# Designing a nanobody against a response regulator receiver protein

The target is a response regulator receiver protein from the Terrabacteria group, possibly a single domain of it.

Target sequence: MNRKILIVDDEEDVRAIAKLGLEMAAGWNVLTASSGQEALKVAATHKPDVILLDMMMPDMDGRATLQQLKANPATKKIPVILLTAKLQQSDRESFTDMDVAAIFAKPFRPLKLAEQINEVLVAL

Starting nanobody, numbered sequentially along the chain: QVQLQESGGGLVQAGGSLRLSCAASGNTFSIKSMGWYRQAPGKERELVASILSDGGTDYADSVKGRFTISRDNAKNTVYLQMNSLKPEDTAVYYCAAGEGSVRIIGGRLRGFMDYWGQGTQVTVSS

This is the structural model for those sequences.
């Protein structure tokens, strides 16, 4: 299935390797944003099927970005997957209060990312 | 890469017990979860039990109270103690391991599995 994916991460290397992995494994249409503010604009304009959202970004972090995505009728239905390096059990309780479909560990396997995203989307 | 090797499967009468083992080798420091899935003939693979490196466990409703998952972190080995076995437990049991990603299904966290064993047959006769 052709999908449009928005990857939001302030680190260029993360955006590049994720984009390459999704394009190579699935041929998906991959959009990127380097900040939360850019992500809001890209999501509202292009209405991706799913947003991969980094938790730790300067200025507007992943939690703040998620809140604005879910407050906007144009983007609130778009599933969000968080990206984080911290997946300890104590952190997991805070994630169940967030309106997200999944939380992926960083570092991720670029060529496996599409399969993981599909598993999330099929289960919705 | 991580390699998973299951053992302990076999034939057992209903009401009996088996203990499955799964040893992980290779690049195991990235593993945050391990677990067991099963697939009966003509059915989809389903979660049986999983355990996080910090000890948190999750069980399928169909096995709660009968099966116990445990982990030996020093040996990178996970065990499944299966008690009160029923014929419907007959399946190929797969060991799986994940690097910590989770999805949220119905308000519950369910881990992704990145590595899979080749499976071990469990047959429960009536």
């Amino acid at each position: 299935m052709n999908r449009k994916i928005l990857i939001v991460d302030d680190e260029e290397d993360v955006r590049a390797i994720a984009k390459l992995g999704l394009e190579m494994a699935a041929g998906w249409n991959v959009l990127t944003a380097s900040s939360g503010q850019e992500a809001l604009k890209v999501a509202a304009t292009h209405k991706p099927d799913v947003i991969l959202l980094d938790m730790m970004m300067p200025d507007m972090d992943g939690r703040a970005t998620l809140q604005q995505l879910k407050a906007n009728p144009a983007t609130k239905k778009i599933p969000v997957i968080l990206l984080t390096a911290k997946l300890q059990q104590s952190d997991r309780e805070s994630f169940t209060d967030m309106d997200v479909a999944a939380i992926f560990a960083k570092p991720f396997r670029p060529l496996k990312l599409a399969e993981q995203i599909n598993e999330v989307l099929v289960a919705l | 890469q991580v390699q998973l090797q299951e053992s302990g499967g076999g034939l057992v009468q209903a009401g009996g017990s088996l203990r499955l083992s799964c040893a992980a080798s290779g690049n195991t420091f990235s593993i945050k979860s391990m677990g067991w899935y099963r697939q009966a003939p003509g059915k989809e693979r389903e979660l049986v039990a999983s355990i996080l490196s910090d000890g948190g466990t999750d069980y399928a409703d169909s096995v709660k109270g009968r099966f116990t998952i445990s982990r030996d972190n020093a040996k990178n080995t996970v065990y499944l103690q299966m008690n009160s076995l029923k014929p419907e437990d007959t399946a190929v049991y797969y060991c799986a391991a994940g690097e910590g990603s989770v999805r949220i299904i119905g308000g519950r966290l369910r881990g992704f599995m990145d590595y899979w064993g080749q499976g071990t047959q469990v047959t429960v006769s009536s």

All structures and binding outcomes here are computed predictions, not measurements.

Round 1. Q: In the binder's CDR3, Ser101 touches target Phe104 and hydrogen-bonds to the Ala105 backbone, while Leu109 rests against target Arg92 and Thr96. What do Ser101Met and Leu109Gly do? A: Predicted affinity is lower than at the start. The variant cannot be placed reliably; losing a hydroxyl and a nonpolar side chain could each contribute.

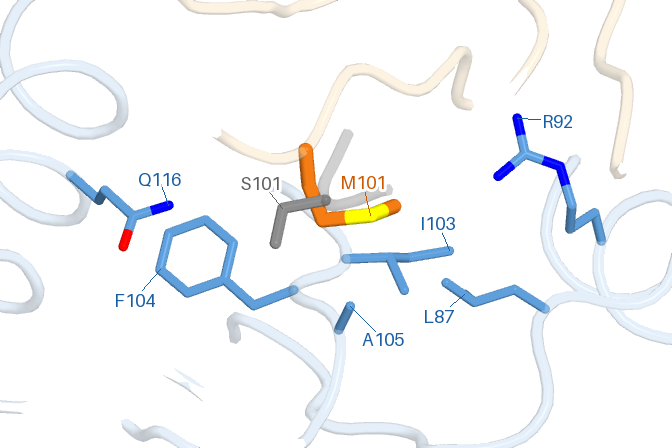
Ser101Met near target Phe104, Ala105 and Gln116, with the old side chain gray, the new one orange and target residues blue. The close-ups each come from a single predicted structure, whose polar contacts are dashed; the text follows the consensus of the predictions, so the two can differ.

Round 2. Q: Binder Asp54, in CDR2, hydrogen-bonds to the backbone of target Gln89. What if Asp54Asn accompanies Leu109Gln, at the contact with target Arg92 and Thr96? A: The modelled interaction gets weaker, so the starting design stays. The binding mode is uncertain, though polar glutamine may substitute poorly for leucine.

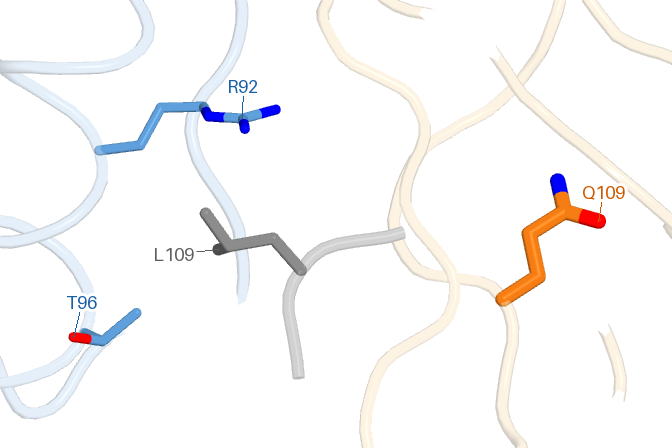
Leu109Gln, laid onto the earlier design's pose, with target Arg92 and Thr96.

Round 3. Q: Binder Ser33, in CDR1, has no lasting contact, and Gly56, in CDR2, grazes target Gln89. How do Ser33Asp and Gly56Ser fare? A: Predicted affinity is much higher, and this becomes the best design so far. Asp33 forms a salt bridge with target Arg92, which also gains a hydrogen bond from the binder's Gly100 backbone. Ser56 still only grazes Gln89, so charge pairing is the likelier cause, although neither replacement is tested alone.

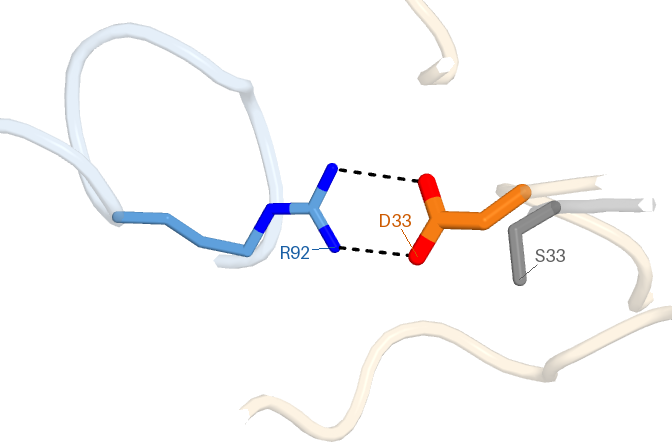
Ser33Asp with target Arg92.

Round 4. Q: Binder Asp33 now pairs with target Arg92, and Tyr115, in CDR3, brushes target Arg109. What follows from Asp33Thr and Tyr115Leu? A: The modelled interaction gets much weaker. No dependable structure emerges, but neutral threonine cannot form the salt bridge, a plausible cost.

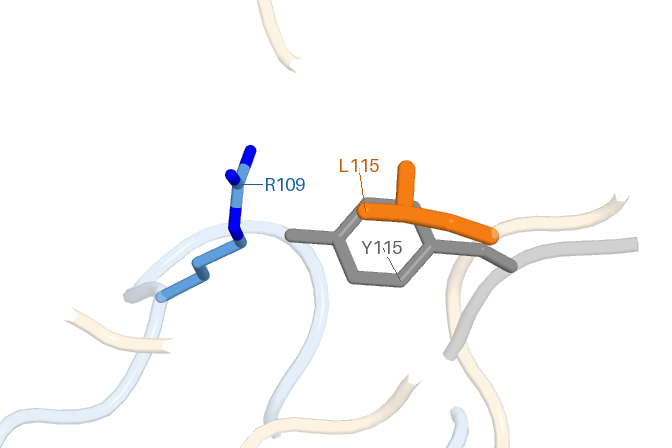
Tyr115Leu with target Arg109.

Round 5. Q: In CDR3, binder Ile104 touches target Ile103 and bonds backbone to backbone with Ala101, while binder Gly107 skims target Thr96. What about Ile104Gly with Gly107Arg? A: Predicted affinity is far lower, and the placement is unreliable. Glycine at 104 may both remove nonpolar contact and loosen the backbone pairing.

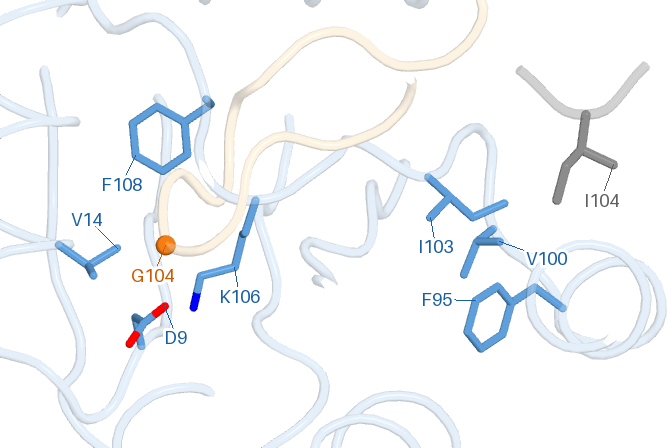
Ile104Gly, laid onto the earlier design's pose, with target Phe95, Val100 and Ile103.

Round 6. Q: Binder Ser101 still meets target Phe104 and Ala105, and Leu109 meets target Arg92 and Thr96. How do Ser101Pro and Leu109Ile compare? A: They leave the modelled interaction much weaker, with no trustworthy pose. Proline cannot donate a hydrogen bond, and isoleucine branches closer to the backbone than leucine; either could matter.

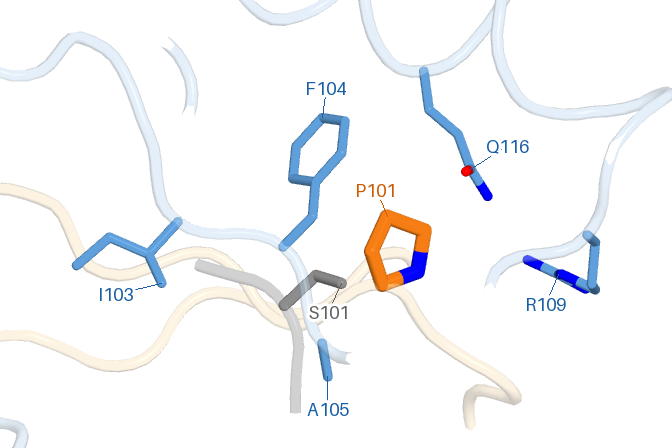
Ser101Pro with target Phe104, Ala105 and Gln116.

Round 7. Q: Binder Ser53, in CDR2, lightly touches target Gln89 and Arg92. What happens when Ser53Ala joins Leu109Trp, beside target Arg92 and Thr96? A: Predicted affinity is lower. Ala53 makes no lasting contact, and Trp109 lies against target Ala102 and Ile103 instead. Binder Ile104 loses its contact with Ile103, suggesting that the large ring crowds it out.

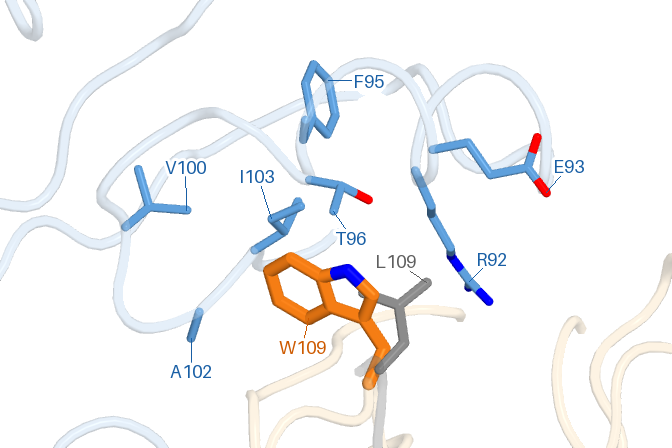
Leu109Trp with target Arg92, Thr96, Ala102 and Ile103.

Round 8. Q: In CDR3, binder Gly111 has no regular partner, while Phe112 covers target Phe104, Gln116, Glu119 and Val120. What do Gly111Pro and Phe112Leu bring? A: The modelled interaction gets much stronger, making this the best design so far. Leu112 keeps Phe104 and Glu119, binder Ser101 gains a hydrogen bond to target Gln116, and binder Asp54 no longer sits near the like-charged target Glu93. Pro111 stays off the target but may stiffen the loop, while leucine may give Ser101 room.

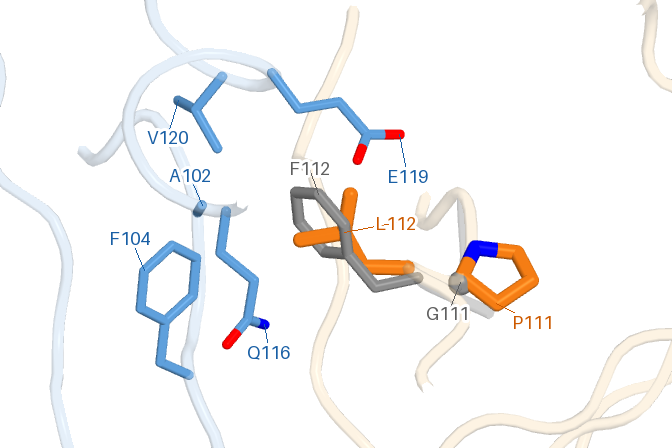
Phe112Leu and Gly111Pro with target Phe104, Gln116, Glu119 and Val120.

Round 9. Q: Binder Lys32, in CDR1, leans on target Leu87, and the backbone of Gly100, in CDR3, bonds to target Arg92. Where do Lys32Tyr and Gly100Val lead? A: To much lower predicted affinity. Tyr32 loses Leu87, while Val100 keeps the Arg92 bond and reaches target Leu87 and Ala105. Binder Ser101 loses its bond to target Gln116, perhaps because the loop shifts.

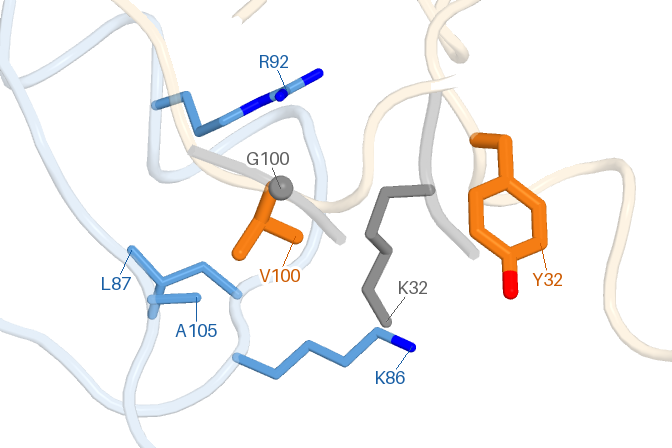
Gly100Val and Lys32Tyr with target Leu87, Arg92 and Ala105.

Round 10. Q: Binder Leu52, in CDR2, sits against target Gln89. What if Leu52Ile comes with Gly100Phe, at the backbone bond to target Arg92? A: The modelled interaction gets weaker. Ile52 only brushes Arg92, whereas Phe100 keeps the bond and spreads across target Thr84, Lys86, Arg92 and Ile103 through Ala105. That added contact apparently cannot offset the costs: binder Ser101 again loses target Gln116, and binder Asp54 returns toward target Glu93.

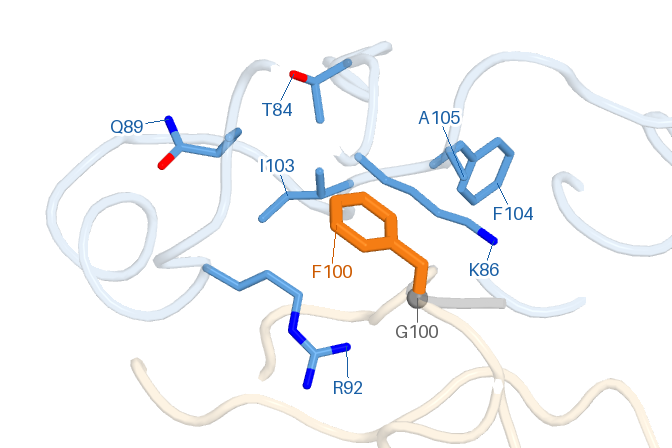
Gly100Phe with target Thr84, Lys86, Arg92, Ile103, Phe104 and Ala105.

Round 11. Q: At the same binder positions, facing target Gln89 and Arg92, how do Leu52Ala and Gly100Thr perform? A: Predicted affinity is far lower, with no convincing placement. Position 100 may need glycine's backbone freedom, though every replacement there comes with a second change.

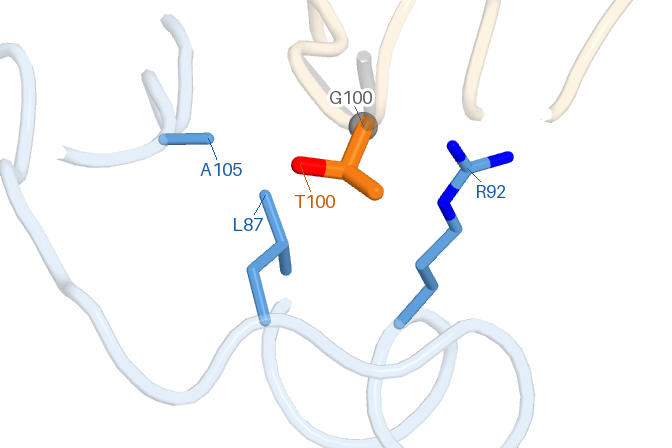
Gly100Thr with target Leu87, Arg92 and Ala105.

Round 12. Q: Binder Ser101 bonds to target Ala105 and Gln116, and Leu112 touches target Phe104 and Glu119. What do Ser101Ala and Leu112Phe do? A: The modelled interaction becomes much weaker. Phe112 regains target Gln116 and Val120, and binder Arg103 forms a salt bridge with Glu119, but Ala101 keeps only its Phe104 contact. The serine's hydrogen bonds may be worth more than these gains.

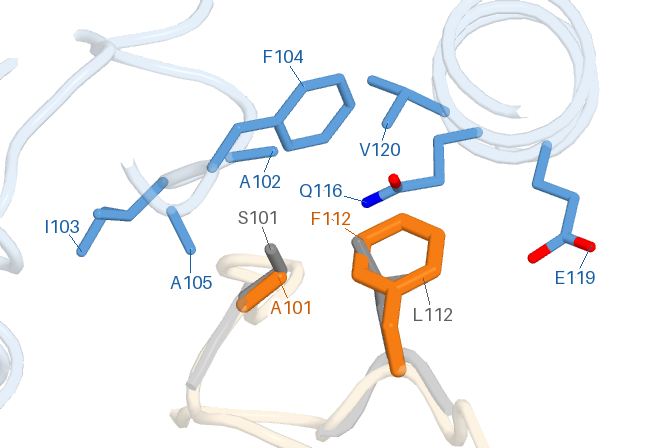
Leu112Phe and Ser101Ala with target Phe104, Ala105, Gln116, Glu119 and Val120.

Round 13. Q: Binder Arg103, in CDR3, rests on target Val120. What if Arg103Ile accompanies Ser101Val, beside target Phe104, Ala105 and Gln116? A: Predicted affinity is much lower. Binder Ile103 touches target Val120 and Ala123, and Val101 touches Phe104 and Gln116 without hydrogen bonding. Binder Ser53 and Gly100 also lose their bonds to target Arg92, so new contacts seem not to repay the polar ones lost.

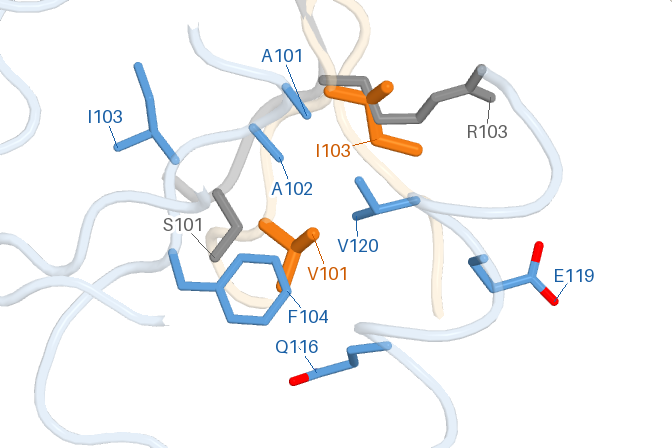
Arg103Ile and Ser101Val with target Phe104, Gln116 and Val120.

Round 14. Q: Binder Arg103 contacts target Val120, while Arg108, also in CDR3, has no steady partner. What comes of Arg103Trp and Arg108Gly? A: A much weaker modelled interaction. Trp103 moves to target Arg92 and pairs with the target's Ile103 backbone; Gly108 stays free. Hydrogen bonds from binder Ser101 to target Gln116 and binder Tyr115 to target Arg109 disappear, suggesting a rearranged loop.

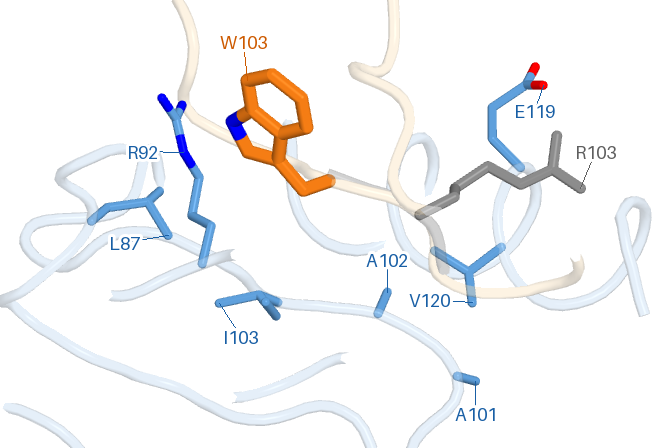
Arg103Trp with target Arg92, Ile103 and Val120.

Round 15. Q: Binder Ser53 hydrogen-bonds to target Arg92, and Leu109 lies along target Arg92, Glu93 and Thr96. How do Ser53Arg and Leu109Arg fare? A: Predicted affinity is far lower. Arg53 merely skims Arg92, and the binder's new Arg109 puts positive charge right beside it. Repulsion and the lost hydrogen bond probably both contribute.

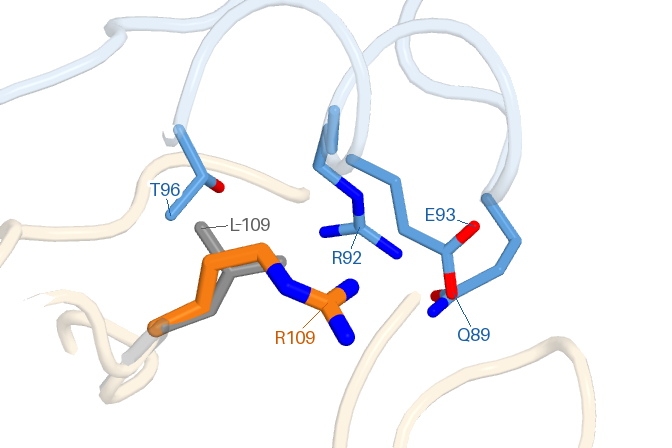
Leu109Arg with target Arg92, Glu93 and Thr96.

Round 16. Q: Binder Ile104 nestles against target Phe95, Thr96 and Ile103, and Leu109 against target Arg92, Glu93 and Thr96. What about Ile104Leu with Leu109Tyr? A: The modelled interaction gets much weaker. Leu104 retains only the backbone bond to target Ala101, while Tyr109 touches Thr96 and Ile103 and bonds to the Phe95 backbone. Like tryptophan earlier, the ring may intrude on residue 104's space.

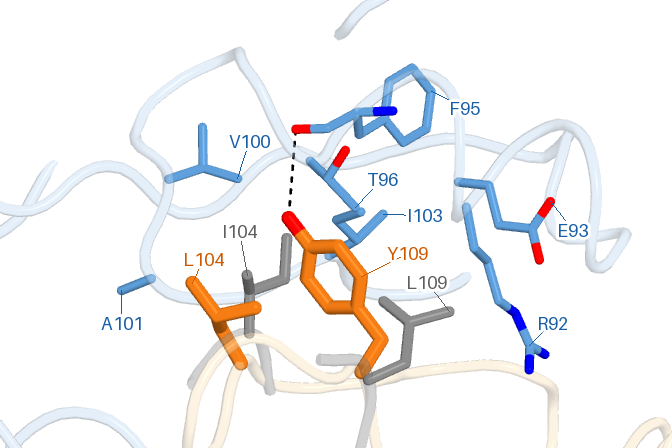
Leu109Tyr and Ile104Leu with target Phe95, Thr96, Ala101 and Ile103.

The best design overall comes from round 8, carrying Ser33Asp, Gly56Ser, Gly111Pro and Phe112Leu. Its predicted affinity is much higher than at the start, and its interface is modelled with confidence.

Final sequence: QVQLQESGGGLVQAGGSLRLSCAASGNTFSIKDMGWYRQAPGKERELVASILSDGSTDYADSVKGRFTISRDNAKNTVYLQMNSLKPEDTAVYYCAAGEGSVRIIGGRLRPLMDYWGQGTQVTVSS

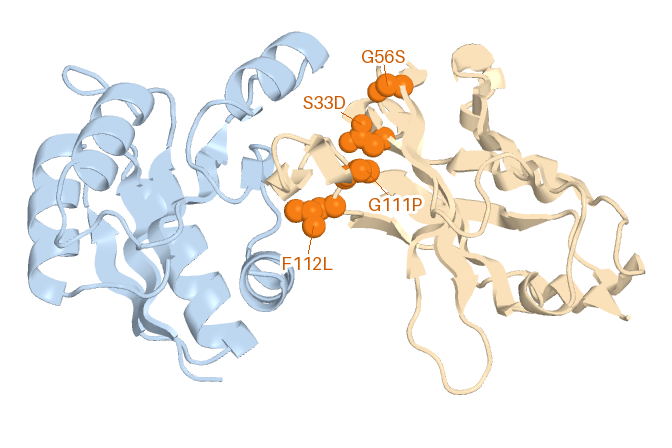
The final complex, with the target pale blue, the binder pale orange and side chains that differ from the start as orange spheres.

What does this target want? Because replacements come in pairs, individual preferences remain inferences. The predictions favor surrounding target Arg92 with an acid at binder position 33, a serine at 53 and the backbone of Gly100. Along the target's strand, they favor backbone pairing from binder Val102 and Ile104, with Ser101 bonding to target Ala105 and Gln116. Medium-sized aliphatic side chains suit the rest: binder Ile104 against target Phe95, Thr96 and Ile103, Leu109 along the helix bearing Arg92, and Leu112, preceded by Pro111, against target Phe104 and Glu119. They disfavor positive charge near target Arg92, aromatic rings at binder 109, replacing Gly100, and trading Ser101's hydrogen bonds for nonpolar contact.